# Nanobody mutations against a DUF1905 domain

The target was a small DUF1905 domain-containing protein from Alphaproteobacteria. The nanobody sat across several of its strands, a protruding loop and the start of a helix.

Target sequence: MAEGFTFTARILRKEAFLPRYVVVKPEFVLGRTGSFAALVSLNGSAPFARTVHPWGKGSEAFFFNLTEPQCRKAGVDTGSVCEVRVEPLDR

Starting nanobody: QVQLQESGGGLVQAGGSLRLSCAASGRTFDIFIMGWFRQAPGKEREFVAAINWDTGRTKYVDSVKGRFTISRDNSKNTVYLEMNSLKPEDTAVYYCGAIDTNSERPRSPSAYTYWGQGTQVTVSS

Here is the predicted structure of the unmutated complex.
Amino acid sequence: MAEGFTFTARILRKEAFLPRYVVVKPEFVLGRTGSFAALVSLNGSAPFARTVHPWGKGSEAFFFNLTEPQCRKAGVDTGSVCEVRVEPLDR
Amino acid sequence: QVQLQESGGGLVQAGGSLRLSCAASGRTFDIFIMGWFRQAPGKEREFVAAINWDTGRTKYVDSVKGRFTISRDNSKNTVYLEMNSLKPEDTAVYYCGAIDTNSERPRSPSAYTYWGQGTQVTVSS
């Protein structure tokens, strides 16, 4: 069972049409090569499910997207800096 | 593990209307963008319209603005393309696509992870 981790991140968005997202730095996903399911919490809010995906393009970082309700419930928006908790749901 | 199924294609006269549907099934909770593309014989698959599944924001290719409307019904995991004032140059196989990754280019076919099998739209003069 992979352990959960916590980090500080800025909520990002490339343009208004695209979803908001969080980058997960390589040090938190060592040994992973593919997408994994996780529970995510922002600023201690109620956790929600997301799939954490490899960034690709030669990067060892991962990312996950956020919906507007998820951001609203956590009180964050594009540009917010928040505490992110990730609890992997796989082994 | 996402399956997309288009429907609603057919033969219609110029000036007519059709409504295409694309039903998504399988592991759909990660889909954030769905799009419609089309491919005429001898041509590349071209972007028609896209919708952000979460927010409902839309994008269109210029040639269909004002004539086509993309929409979604999240309760049915379905996206629609309402096509009005159809022209012979709209004749093509229409494909539904879905993005579940961090795509920067929703107008590009390479951004789409999943595709339907296509539905033929033929507009006669």
């Amino acid at each position: 069972m992979a352990e959960g981790f916590t980090f500080t991140a800025r909520i990002l968005r490339k343009e208004a049409f695209l979803p908001r997202y969080v980058v997960v730095k390589p040090e938190f996903v060592l040994g992973r090569t593919g997408s994994f399911a996780a529970l995510v919490s922002l600023n201690g809010s109620a956790p929600f499910a997301r799939t954490v995906h490899p960034w690709g393009k030669g990067s060892e970082a991962f990312f996950f997207n956020l919906t507007e309700p998820q951001c609203r419930k956590a009180g964050v928006d594009t540009g917010s800096v928040c505490e992110v908790r990730v609890e992997p749901l796989d082994r | 593990q996402v399956q997309l199924q288009e429907s609603g294609g057919g033969l219609v006269q110029a000036g007519g209307s059709l409504r295409l549907s694309c039903a998504a099934s399988g592991r759909t909770f990660d889909i954030f963008i769905m799009g419609w593309f089309r491919q005429a014989p001898g041509k590349e698959r071209e972007f028609v319209a896209a919708i952000n599944w979460d927010t409902g924001r839309t994008k269109y290719v210029d040639s269909v603005k004002g004539r086509f409307t993309i929409s979604r019904d999240n309760s049915k995991n379905t996206v629609y393309l309402e096509m009005n004032s159809l022209k012979p140059e709209d004749t093509a196989v229409y494909y539904c696509g879905a993005i579940d990754t961090n795509s920067e280019r929703p107008r590009s076919p390479s951004a789409y992870t999943y595709w339907g099998q296509g539905t033929q739209v033929t507009v006669s003069s």

Every structure and binding verdict here was computed, and none was measured. Numbering runs sequentially along each chain, rather than following an antibody scheme.

In the starting model, the nanobody's CDR1 lay against target R50 and T51, CDR2 against target F17 and E68, and CDR3 near target K14 and H53. Each mutant was built on the current lead, the best design up to that point, and compared with it. All mutations are in the nanobody.

## The CDRs along the strands and the F17 loop

F29L, in CDR1, was predicted to be beneficial. Leucine kept the backbone hydrogen bond to target R50 and also rested against that residue, although nanobody D30 lost its salt bridge to it. A leucine may fit the arginine's aliphatic stem better than a rigid ring does. This became the current lead.

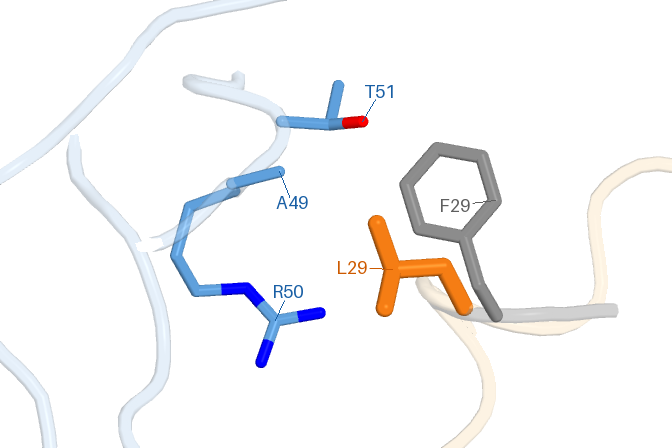
F29L beside target A49, R50 and T51, with the old side chain gray, the new one orange and target residues blue. Here and below, any dashes link polar atoms that lie close in one sampled model; some don't hold up in repeat predictions, and the text doesn't count them.

R57I, in CDR2, came out level in the prediction and was not kept. Isoleucine still lay against target A16 and F17 but gave up arginine's hydrogen bond to the A16 backbone, suggesting that this bond was dispensable.

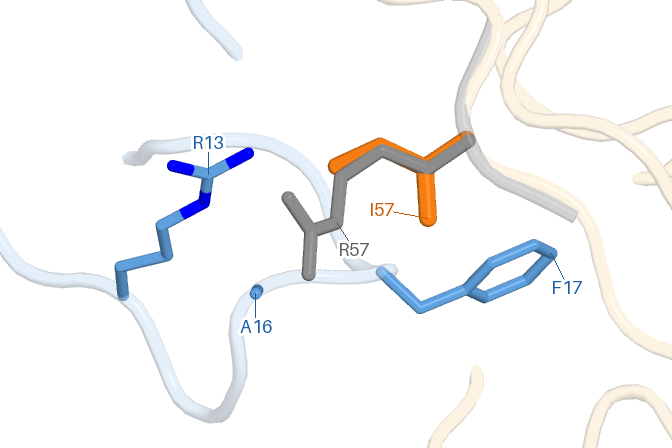
R57I with target R13, A16 and F17.

I99T+T101Q, in CDR3, gave a better predicted binder. Position 99 had no lasting target contact either way. T101 had only grazed target F63, whereas Q101 made a backbone hydrogen bond to target N65. Nanobody D30 regained its salt bridge, D100 settled against target H53, and N102 moved off target W55. The loop may have found a better seat, though neither mutation can be credited alone. Both joined the current lead.

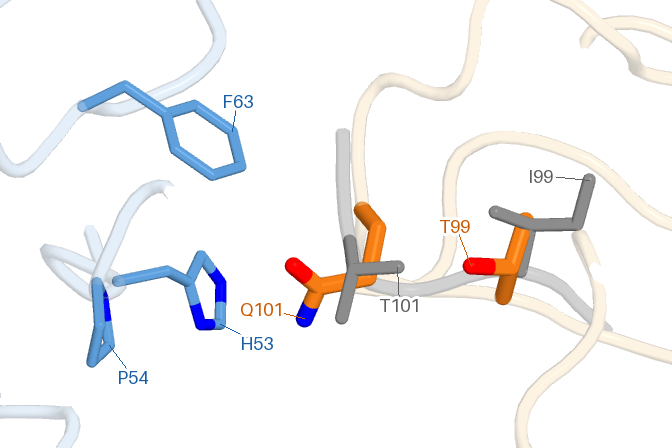
I99T+T101Q with target H53, P54 and F63.

The model rated S103V, in CDR3, as neutral. Valine turned a glancing contact with target L18 into hydrophobic packing, but nanobody Q101 and N102 lost hydrogen bonds to target N65 and P19, respectively. Gains and losses may have cancelled, and serine stayed.

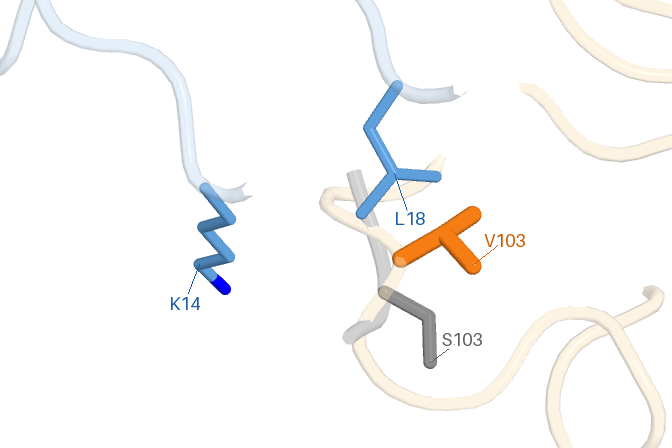
S103V near target K14 and L18.

L29G+D100T came out behind in the prediction. Glycine lost the backbone hydrogen bond to target R50 and hardly reached it. In CDR3, threonine gave up aspartate's backbone bond and packing with target H53, bonding to target N65 instead, while nanobody Q101 lost its own bond there. Either weakened loop could have been responsible.

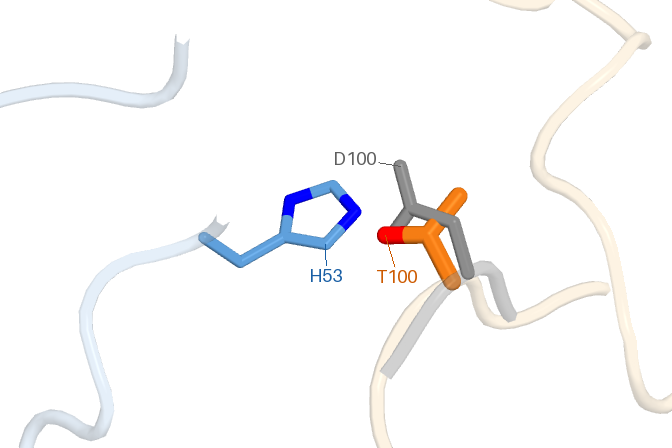
D100T next to target H53.

R57Q+E104D left the predicted binding about the same and was set aside. Glutamine removed a positive charge near target R13 and kept contact with target F17, but let go of target A16. In CDR3, the shorter aspartate lost glutamate's salt bridge to target K14. Either that bridge mattered little, or relieving the repulsion offset its loss.

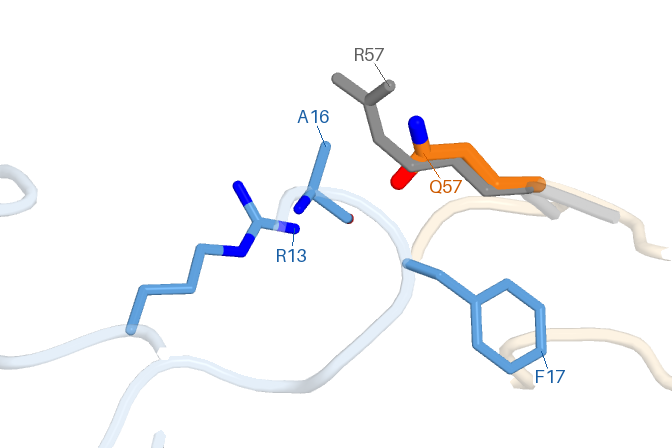
R57Q alongside target R13, A16 and F17.

N52Q+D100Y was less likely to bind, by the model. In CDR2, N52 had hydrogen-bonded to the backbone of target F17, while the longer glutamine merely leaned on target F17 and P19. Tyrosine left target H53 without finding a stable partner, and nanobody L29 and Q101 lost their backbone bonds. The larger side chains probably disturbed the fit of these polar contacts.

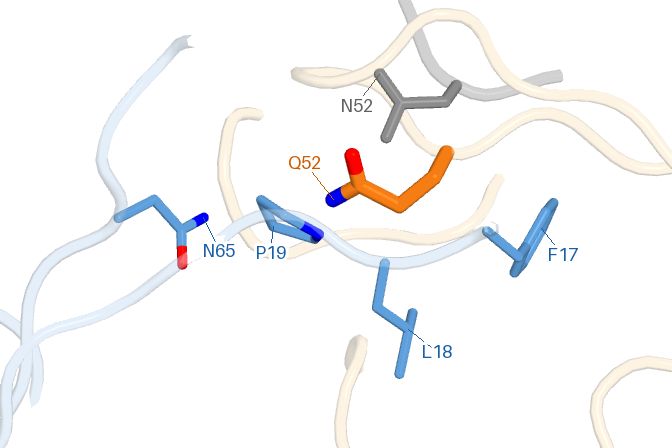
N52Q among target F17, L18, P19 and N65.

D100K+S103A was expected to hurt. Lysine still touched target H53 but lost the backbone hydrogen bond, and alanine only brushed target L18. Between them, nanobody N102 lost its bonds to target K14 and P19. The charge reversal might have suited this rather basic surface poorly, though it was not tested alone.

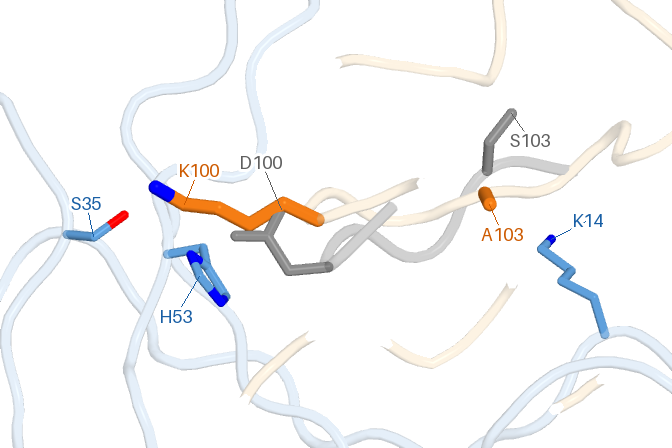
D100K+S103A with target K14, S35 and H53.

L29A+N52I was a far poorer predicted binder. The model could not place it reliably, so there were no new contacts to read. The original residues had hydrogen-bonded to target R50 and F17, and isoleucine has no polar group to replace asparagine's amide. Altering both sites together may have loosened the whole pose.

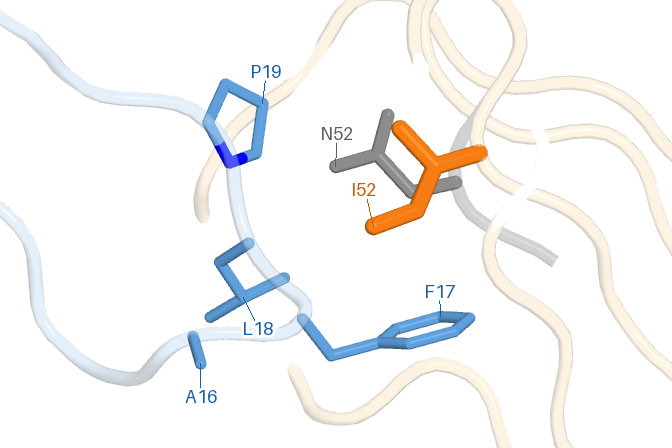
N52I and target A16, F17, L18 and P19.

## CDR1 and its partners around the target's R50

R27I+I33M, both in CDR1, was predicted to be strongly deleterious. Isoleucine lost arginine's faint contact with target T51, while methionine lay against target F17 as I33 had. Elsewhere, nanobody R57 and Q101 lost hydrogen bonds to target A16 and N65. These modest changes did not explain so large a drop.

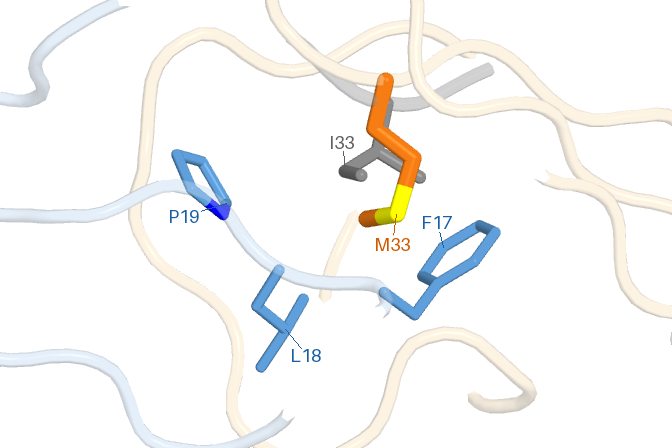
I33M beside target F17, L18 and P19.

With D30E+D100N, the design fell behind in the prediction. Glutamate kept a hydrogen bond to target T51 but lost the bond to its backbone and the salt bridge to target R50. Asparagine traded target H53 for a backbone bond to target N65. Both substitutions were conservative, hinting that side-chain length at 30, charge at 100, or both mattered.

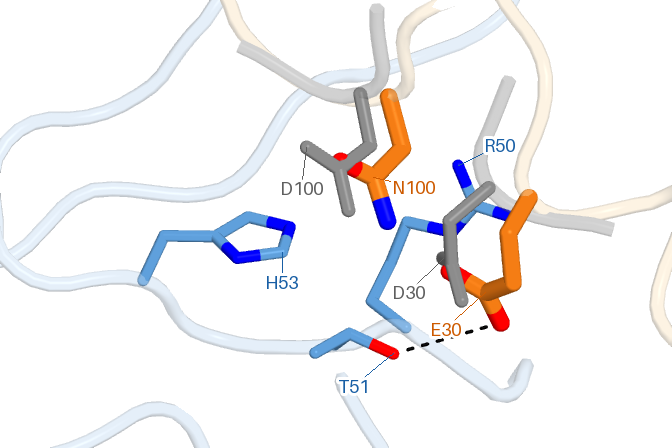
D30E+D100N with target R50, T51 and H53.

D30P+I51V made a poorer predicted binder. Proline, lacking both a carboxylate and a backbone NH, abandoned target R50 and T51 and lay against target T67. Nanobody L29 also lost its bond to target R50. In CDR2, position 51 only skimmed target F17 before and after, so the rearranged CDR1 seemed the likelier cause.

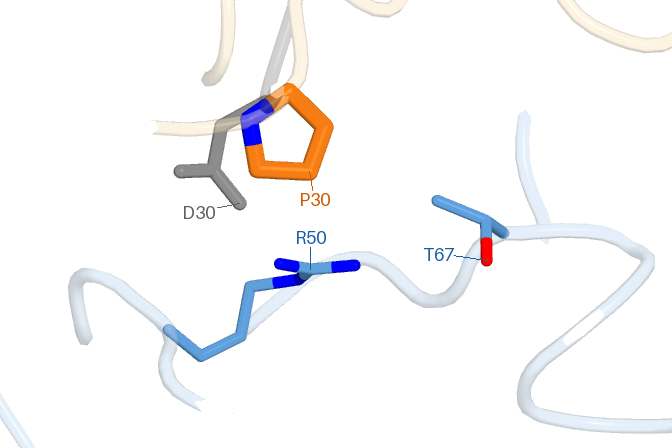
D30P with target R50 and T67, the old binder laid onto the new pose.

L29V+D54P was much less likely to bind, according to the model, which found no trustworthy placement for it. L29 had bonded to target R50, and D54 in CDR2 had rested on target T67 and hydrogen-bonded to the backbone of target E68. Aspartate suits the exposed amides at the start of a helix, and proline cannot fill that role, although valine may have contributed too.

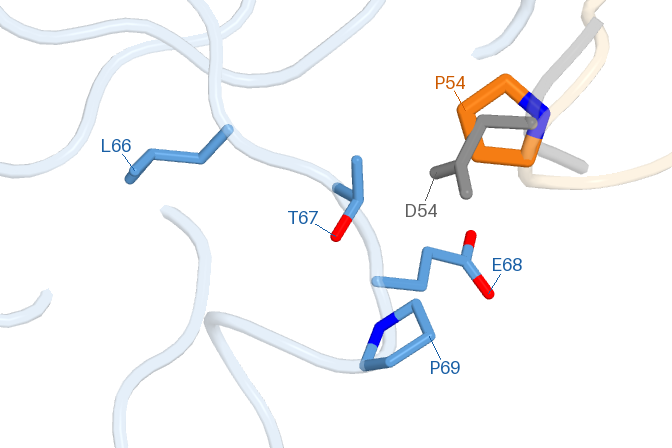
D54P near target L66, T67, E68 and P69.

F32Y, in CDR1, was expected to hurt badly. Phenylalanine had nestled among target P19, R50, N65, L66 and T67. Tyrosine gained hydrogen bonds to target R50 and the N65 backbone, but retained packing only with P19 and N65, and nanobody R57 lost its bond to target A16. The extra hydroxyl probably crowded the site, at a cost the new bonds could not repay.

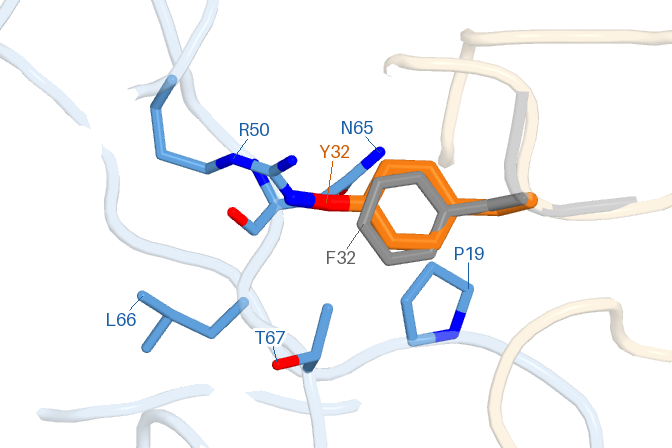
F32Y surrounded by target P19, R50, N65, L66 and T67.

F32A+R105G came out ahead in the prediction. Alanine gave up the ring's packing and only just reached target P19 and N65, while CDR3 position 105 had no persistent contact in either form. Nanobody D100 took over the salt bridge to target R50 from D30 and swapped its backbone bond to target H53 for a side-chain one. Nanobody L29 rested against target R50, and Q101 lost its bond to target N65. Removing the ring may have made room for D100, or glycine may have let CDR3 bend differently. Both mutations entered the current lead.

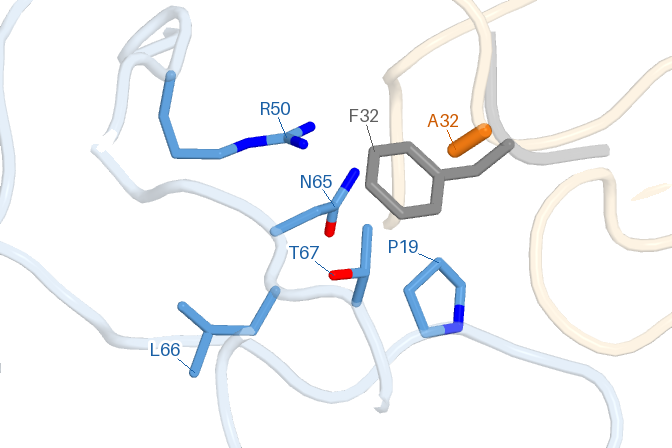
F32A amid target P19, R50, N65, L66 and T67.

L29I+D100H was predicted to be deleterious. Isoleucine stayed against target A49 but exchanged packing with target R50 for a backbone hydrogen bond. Histidine kept the packing with target H53 and the backbone bond to target N65, yet lost the salt bridge to target R50 and the side-chain bonds to H53 and N65. That carboxylate network was plausibly the main loss, and the lead was unchanged.

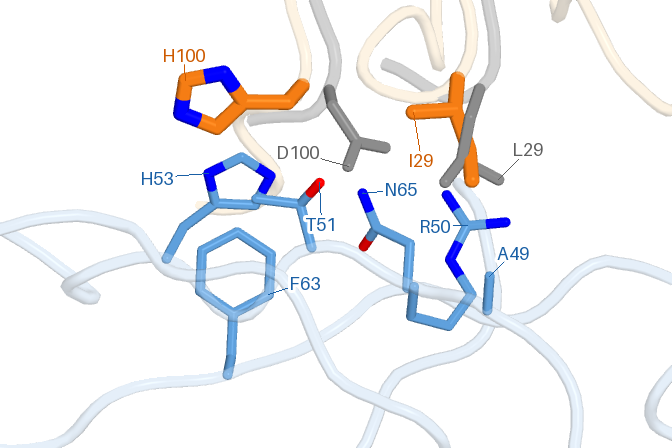
L29I+D100H with target A49, R50, T51, H53, F63 and N65.

## The whole interface

The best design carried F29L+F32A+I99T+T101Q+R105G. It was a far better predicted binder than the start, with a confidently modelled interface.

Final nanobody: QVQLQESGGGLVQAGGSLRLSCAASGRTLDIAIMGWFRQAPGKEREFVAAINWDTGRTKYVDSVKGRFTISRDNSKNTVYLEMNSLKPEDTAVYYCGATDQNSEGPRSPSAYTYWGQGTQVTVSS

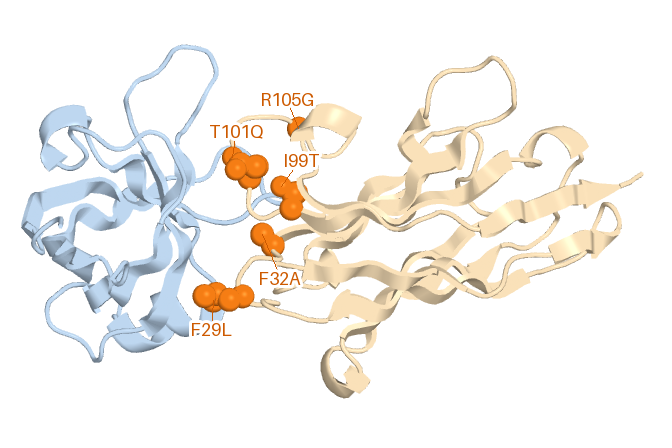
The final complex, with the target pale blue, the nanobody pale orange and side chains that differ from the start as orange spheres.

On the target's strands, the predictions favored aspartate at nanobody position 100, engaging target R50, H53 and N65, along with leucine at 29 against target A49 and R50, and aspartate at 30 bonding to target T51. Every mutant that replaced L29, D30 or D100 fell behind, though each also carried a second mutation.

Around target F17, the favored design supplied nonpolar contact from nanobody I33, A50 and P106, and a short amide, N52, for the backbone. Nanobody K59 paired with target E15, and D54 met the helix at target E68. The small polar nanobody residues N102 and S103 bonded to the backbone at target K14, P19, W55 and K57. Nanobody position 57 tolerated both isoleucine and, in a double mutant, glutamine.

The predictions argued against tyrosine at nanobody position 32, where alanine did well alongside G105. With less certainty, they disfavored proline at 30 or 54, replacing N52, and changing R27 and I33 together. Overall, they favored short, well-placed polar groups with modest hydrophobic packing over added bulk.